Scientist: The target is CD209 antigen-like protein E from Haliotis rufescens: MPKGYHRMQVGQIVTYIKKHPKDRGWHDALRACQSEGASLVKMDSSKKQKLVDRKFPHFGRVYMWIGLNDVFQNDTFYWTDGERLTNIEAWIPGEPSLVAGGMDEDCVESRHGHKYMNDIPCHLLRSYLCEIDPLK

The starting minibinder is: GVSKEDEKEAEKEAEKLAEEVLKEKKPDEVVYKNKNTETKDNVWLIFLLIDENNVVQYKLYPTPKELQ

Predicted starting complex, target first:
Amino acid sequence: MPKGYHRMQVGQIVTYIKKHPKDRGWHDALRACQSEGASLVKMDSSKKQKLVDRKFPHFGRVYMWIGLNDVFQNDTFYWTDGERLTNIEAWIPGEPSLVAGGMDEDCVESRHGHKYMNDIPCHLLRSYLCEIDPLK
Amino acid sequence: GVSKEDEKEAEKEAEKLAEEVLKEKKPDEVVYKNKNTETKDNVWLIFLLIDENNVVQYKLYPTPKELQ
């Protein structure tokens, strides 16, 4: 296990998460995680969101990148492990977009203490969490 | 910016990844993958999507090498 990873149990699933000290654009954040054998955190349940919020205080940086984007097709979101997000409206309010030709490369952030996610331009600088799934 | 030579090298890596995925892909499966690679002047993040009809799309995101 790389240095700084904290074991977290979400139900019967075990994962390992590290908060990085530097804000990055989404692509740079993902690459930084991958250099440690990790990926950007997959926030695929409300229980996981609450546990992460409790474990990692935000210190005024309430937004964080998560491992989700729609870079290939607007409103078709994939987690970095290849799984498609299927219930978009439950997680990302205001999606799918009705405007043809909107922003082509949106990345997804979450907000500390907030249920819903938000798609924003991938170049914006955000804090981020790296995650190692021991079953991957 | 990114030189044409560096970009062509990254494109070859993306095409190689697509070929490897196509060899093992099941009919009607959609495959989404990402991979890091390096060229002379950049590190690259490659995203690959191969749809249920085996239509291949990829996107390449360069970052200049630190201290180069």

Colleague: All the structures and effects here are model predictions, untested by experiment.

Scientist: What does L49A+Y61F do to the binder? L49 rests against the target's F72 and Y78, and Y61 against its H27.

Colleague: The variant ranks lower, with no reliable binding pose. Alanine offers those aromatic rings less surface and phenylalanine lacks the hydroxyl; either could matter.

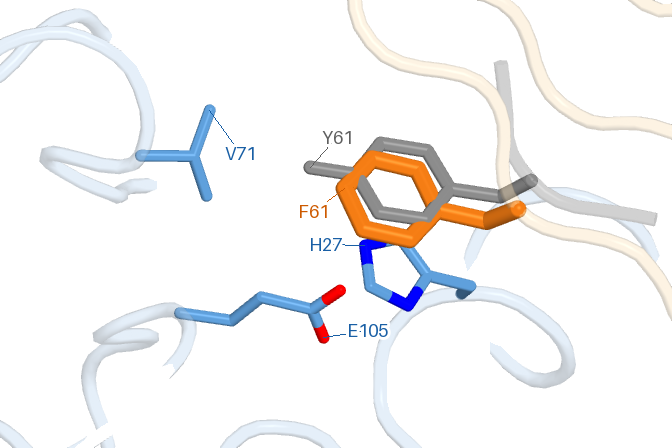
Y61F near the target's H27, V71 and E105, with the old side chain gray, the new one orange and target residues blue. Dashes in these pictures mark polar contacts in a single prediction; the discussion ignores those that don't recur across predictions.

Scientist: And Y32F+L49K+Y61L? Besides those two positions, this alters Y32, which hydrogen-bonds to the target's N69 and contacts F72, Y78 and G82.

Colleague: It scores far below the parent, still the starting design, and its placement is uncertain. Losing a hydrogen-bonding hydroxyl while putting charge against aromatic rings may be costly.

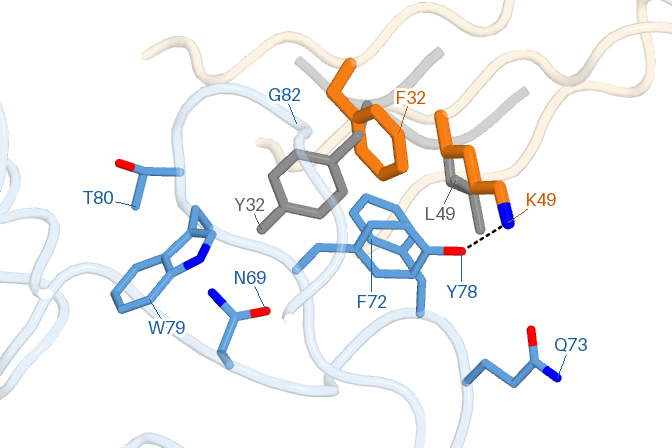
Y32F and L49K by the target's N69, F72 and Y78.

Scientist: What about Y32F+L49R, at the same aromatic patch but leaving Y61 alone?

Colleague: The predicted effect is negative, again without a dependable pose. The patch may prefer leucine to a charged side chain, though Y32F confounds that reading.

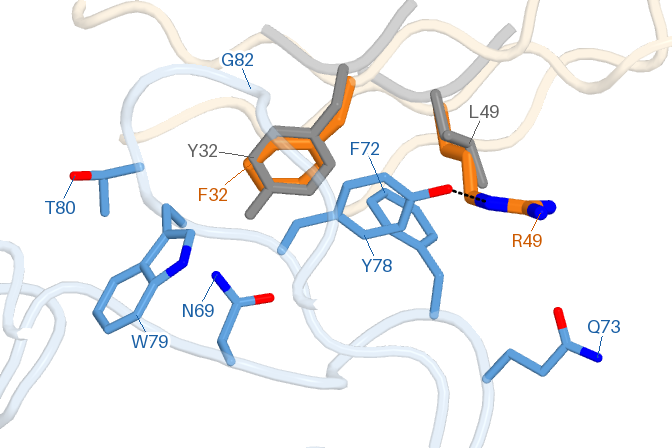
Y32F and L49R near the target's N69, F72 and Y78.

Scientist: Next is V43Q+Y58F+Y61R. V43 leans on the target's R31, Y58 grazes F72, and Y61 meets H27.

Colleague: That is predicted to destabilize the complex. No clear pose emerges, so the cause is open, but arginine may replace a ring poorly beside H27.

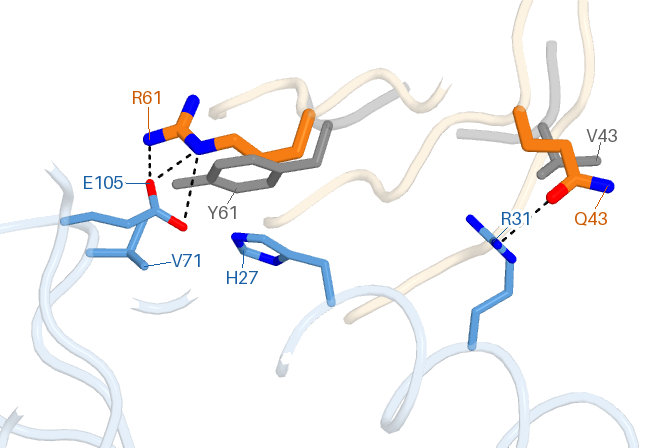
Y61R and V43Q with the target's H27 and R31.

Scientist: How does F47Y+K59F fare? F47 sits among the target's W26, H27, L30, V71 and F72, while K59 lies along V71 and F72.

Colleague: It ranks much lower, and the binder's position is unresolved. Two bulkier side chains may crowd each other around V71 and F72.

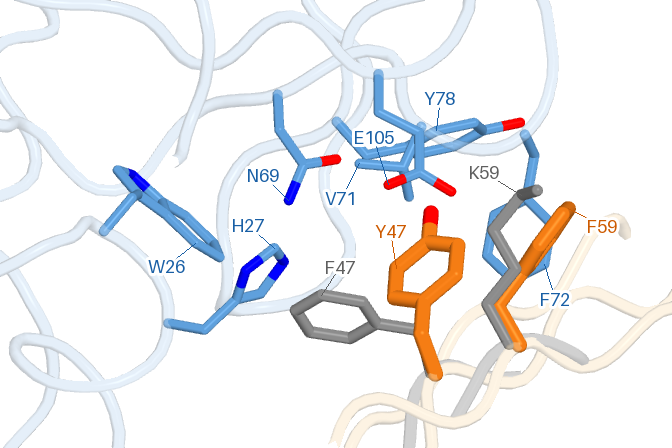
F47Y and K59F overlaid on the parent's pose, near the target's W26, H27, V71 and F72.

Scientist: And Y32T+K59Y, changing the partner of the target's N69 and the lysine on its V71 and F72?

Colleague: We expect a much weaker binder, with no trustworthy pose. Threonine is probably too short to reach N69, and a ring at 59 may fit badly.

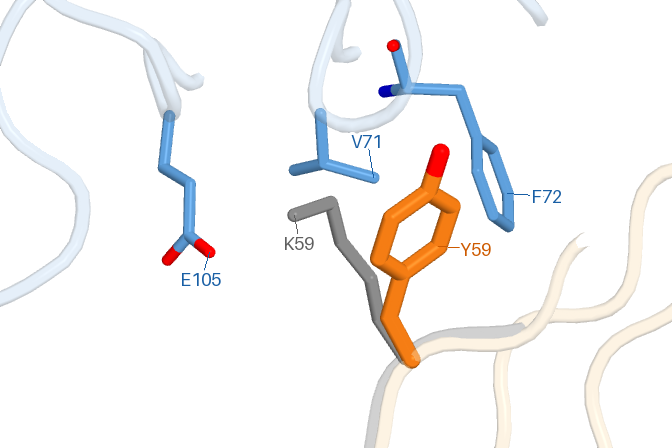
K59Y overlaid on the parent's pose, beside the target's V71, F72 and E105.

Scientist: Take N36S+Y58E. N36 contacts the target's R31 and hydrogen-bonds to Q34; Y58 only brushes F72.

Colleague: This scores far above the parent and replaces it. S36 and E58 hardly touch the target. Elsewhere, the binder's T63 loses its hydrogen bond to D28, but L45 reaches the target's R31, as do hydrogen bonds from the P64 and K65 backbones. Perhaps the smaller serine lets R31 settle against that loop.

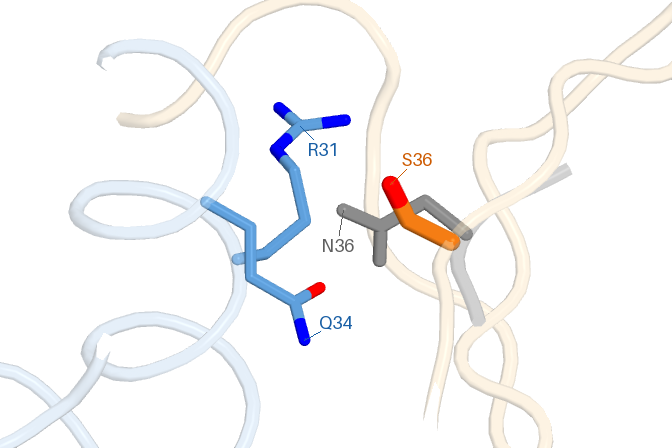
N36S beside the target's R31 and Q34.

Scientist: From there, Y32M+F47T? Y32 bonds to the target's N69, and F47 touches W26, H27, L30 and F72.

Colleague: The variant ranks lower. M32 keeps contact with F72 and Y78 but loses the N69 bond, and T47 reaches only F72. The two rings probably fill space these residues cannot.

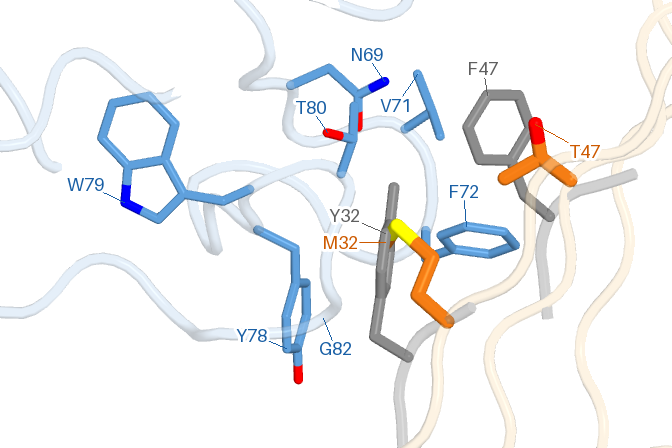
Y32M and F47T around the target's N69, F72 and Y78.

Scientist: What about L48Q+Y61F+L67R? L48 skims the target's F72, Y61 meets H27, and L67, in a loop, nestles among R24, D28, R31 and A32.

Colleague: The predicted effect is strongly negative, and the pose becomes uncertain. Repulsion between R67 and the target's arginines is one possible cause.

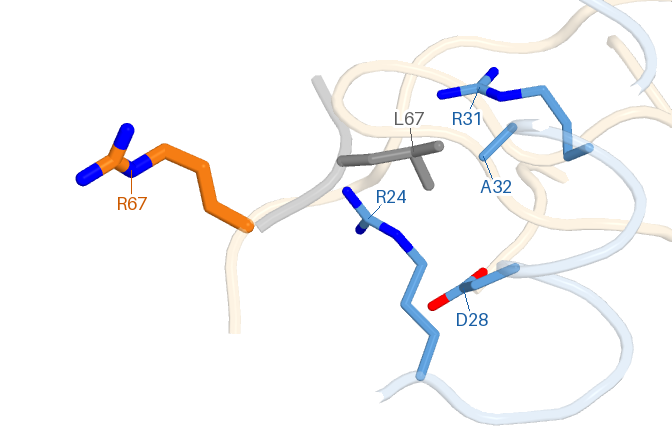
L67R overlaid on the parent's pose, among the target's R24, D28, R31 and A32.

Scientist: And E58Y+Q68D? E58 grazes the target's F72, and Q68's backbone hydrogen-bonds to K22 and R24.

Colleague: It is predicted to stabilize the complex and becomes the parent. D68 keeps those bonds and adds a salt bridge to K22. The restored Y58 remains peripheral, so charge pairing is the likelier explanation.

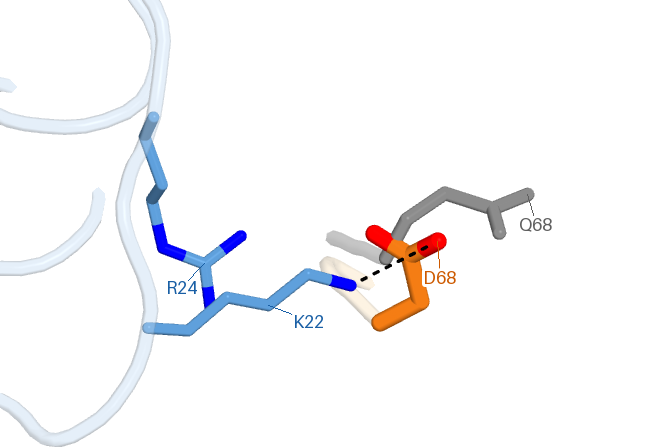
Q68D beside the target's K22 and R24.

Scientist: How about Y32F+K59P? Y32 bonds to the target's N69. K59 now hydrogen-bonds to V71's backbone and forms a salt bridge with E105.

Colleague: It scores below the parent. Both replacements keep nonpolar contacts, but all those polar links vanish, which may explain the drop. Proline also tends to disrupt strands.

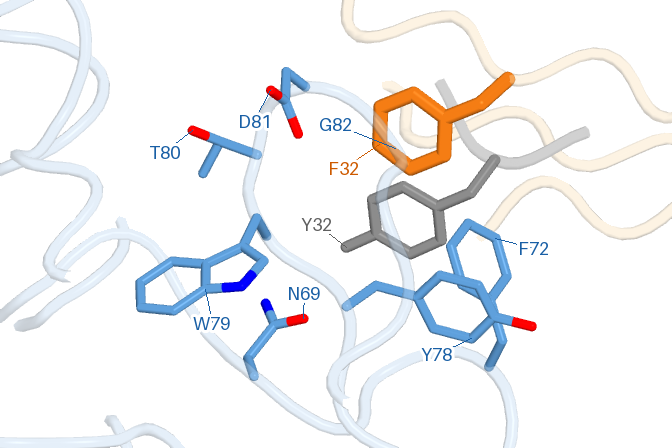
Y32F near the target's N69, F72, T80 and G82.

Scientist: Consider S36Q+F47H+E66D. S36 now hydrogen-bonds to the target's Q34, F47 contacts W26, L30 and F72, and E66 brushes R31.

Colleague: This is expected to be a stronger binder and is carried forward. Q36 bonds to both Q34 and R31's backbone. H47 fits against W26, V71 and F72 and hydrogen-bonds to H27. D66 stays marginal, and D68's contacts fade. The added hydrogen bonds plausibly help, though no replacement is isolated.

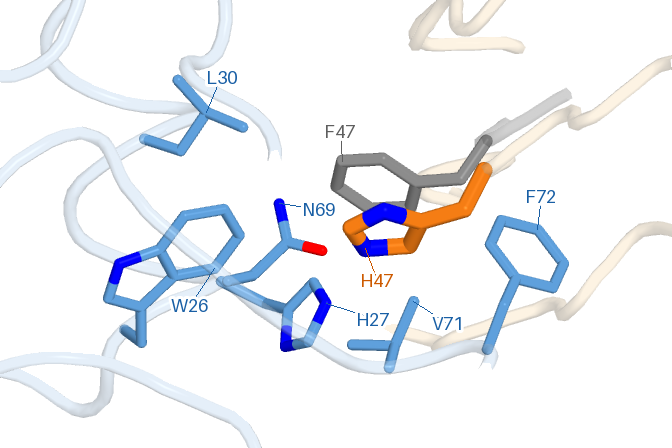
F47H among the target's W26, H27, V71 and F72.

Scientist: Then L45K+Q57N+L67Y? L45 covers the target's H27, L30 and R31, Q57 touches F72, and L67 contacts D28, R31 and A32.

Colleague: It ranks far lower and has no convincing pose. Lysine would put positive charge near R31, and tyrosine may be too large at 67.

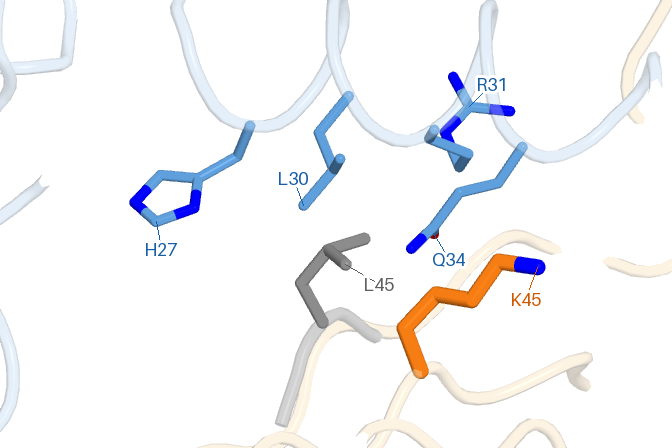
L45K near the target's H27, L30 and R31.

Scientist: What does Q36E+L48M+Y61N do? Q36 bonds to the target's R31 and Q34, L48 skims F72, and Y61 rests on H27.

Colleague: The complex is predicted to be greatly destabilized, its geometry unclear. Glutamate cannot donate a hydrogen bond to a backbone carbonyl, and asparagine gives up the ring at 61; either might contribute.

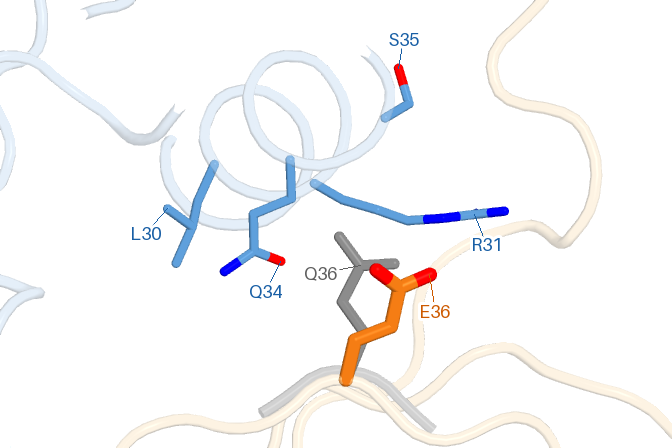
Q36E beside the target's R31 and Q34.

Scientist: And N34Q+D68R? The binder's N34 hydrogen-bonds to the target's Q34 and T80 backbone; D68 just reaches K22 and R24.

Colleague: The predicted effect is negative. The longer glutamine retains the bond to the target's Q34 and touches L30, but loses T80, suggesting length matters. R68 makes little contact and brings like charges near each other.

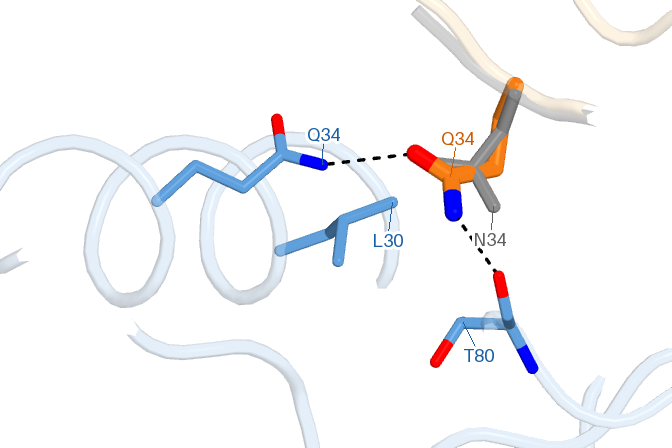
N34Q with the target's L30, Q34 and T80.

Scientist: What of Y32H+D68N? Y32 links to the target's N69, F72 and Y78, and D68 lightly touches K22 and R24.

Colleague: It scores far below the parent, although N68 regains backbone bonds to K22 and R24. H32 keeps the aromatic contacts but misses N69, and the binder's N34 releases the target's Q34. Those losses, or the missing negative charge, may be responsible.

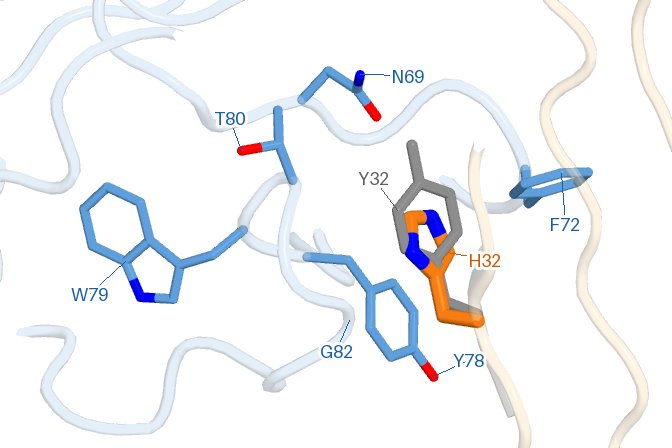
Y32H near the target's N69, F72 and Y78.

Scientist: How does V43S+L67E fare? Both old residues lean on the target's R31, and L67 also on D28 and A32.

Colleague: We expect a much weaker binder. S43 still touches R31, but E67 holds no stable contact, and the P64 and K65 backbone bonds to R31 disappear. Leucine may anchor that loop, whereas D28 could repel glutamate.

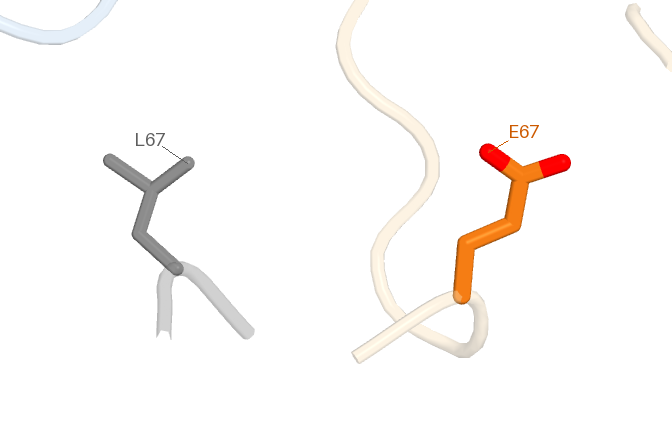
L67E, with the parent overlaid on the variant's pose.

Scientist: And V43I+L67F, keeping both neighbors of the target's R31 nonpolar?

Colleague: It ranks far lower. I43 still meets R31, and F67 touches R24, D28 and R31 but not A32. The contacts hardly explain so large a drop; shape may matter.

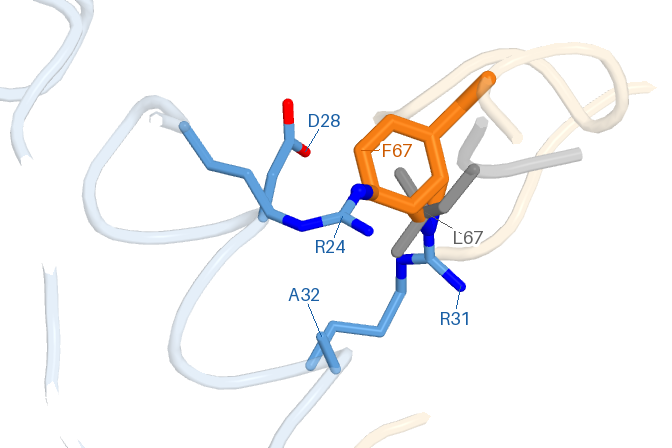
L67F by the target's R24, D28, R31 and A32.

Scientist: What about Q36Y+V43E+Y61T? Q36 bonds to the target's R31 and Q34, V43 touches R31, and Y61 meets H27.

Colleague: The predicted effect is strongly negative, with no reliable pose. Losing Q36's amide or either of the other contacts could outweigh any attraction between E43 and R31.

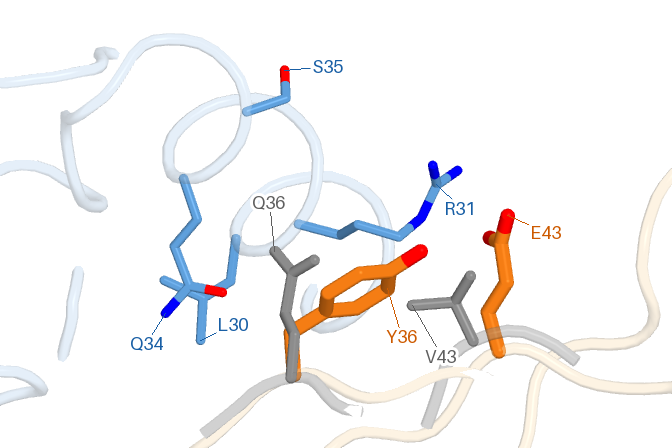
Q36Y and V43E near the target's R31 and Q34.

Scientist: Which design is best overall?

Colleague: The one carrying N36Q+F47H+E66D+Q68D relative to the start. It ranks far higher than the starting design and has a confidently predicted interface: GVSKEDEKEAEKEAEKLAEEVLKEKKPDEVVYKNKQTETKDNVWLIHLLIDENNVVQYKLYPTPKDLD

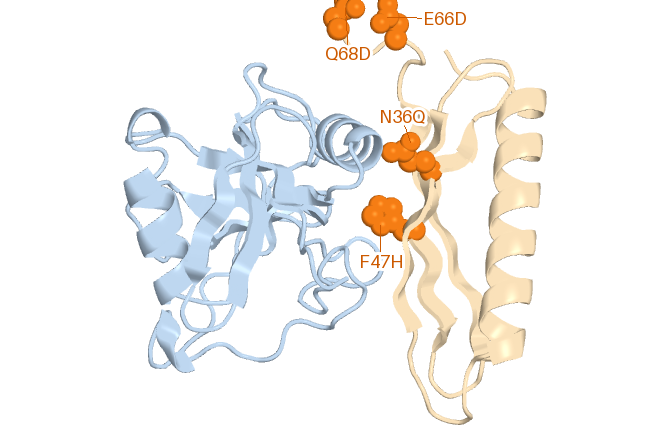
The final complex, with the target pale blue, the binder pale orange and side chains differing from the start as orange spheres.

Scientist: So what does this target want from a binder?

Colleague: The predictions favor strands that cover its helix and the loops around F72, though replacements always came in groups, so individual preferences are inferences. At the loops, that means the binder's Y32 bonding to N69, nonpolar L49 against F72 and Y78, and K59 reaching V71's backbone. Along the helix, it means amides at 34 and 36 for the target's Q34, a ring at 47, ideally histidine bonding to H27, and tyrosine at 61.

The target's R31 appears best served by compact nonpolar V43, L45 and L67, plus backbone hydrogen bonds from P64 and K65. An acidic residue at 68 seems to suit the nearby K22 and R24. The predictions argue against replacing either tyrosine at 32 or 61, putting charge at 45, 49 or 67, or introducing rings at 59 or 67.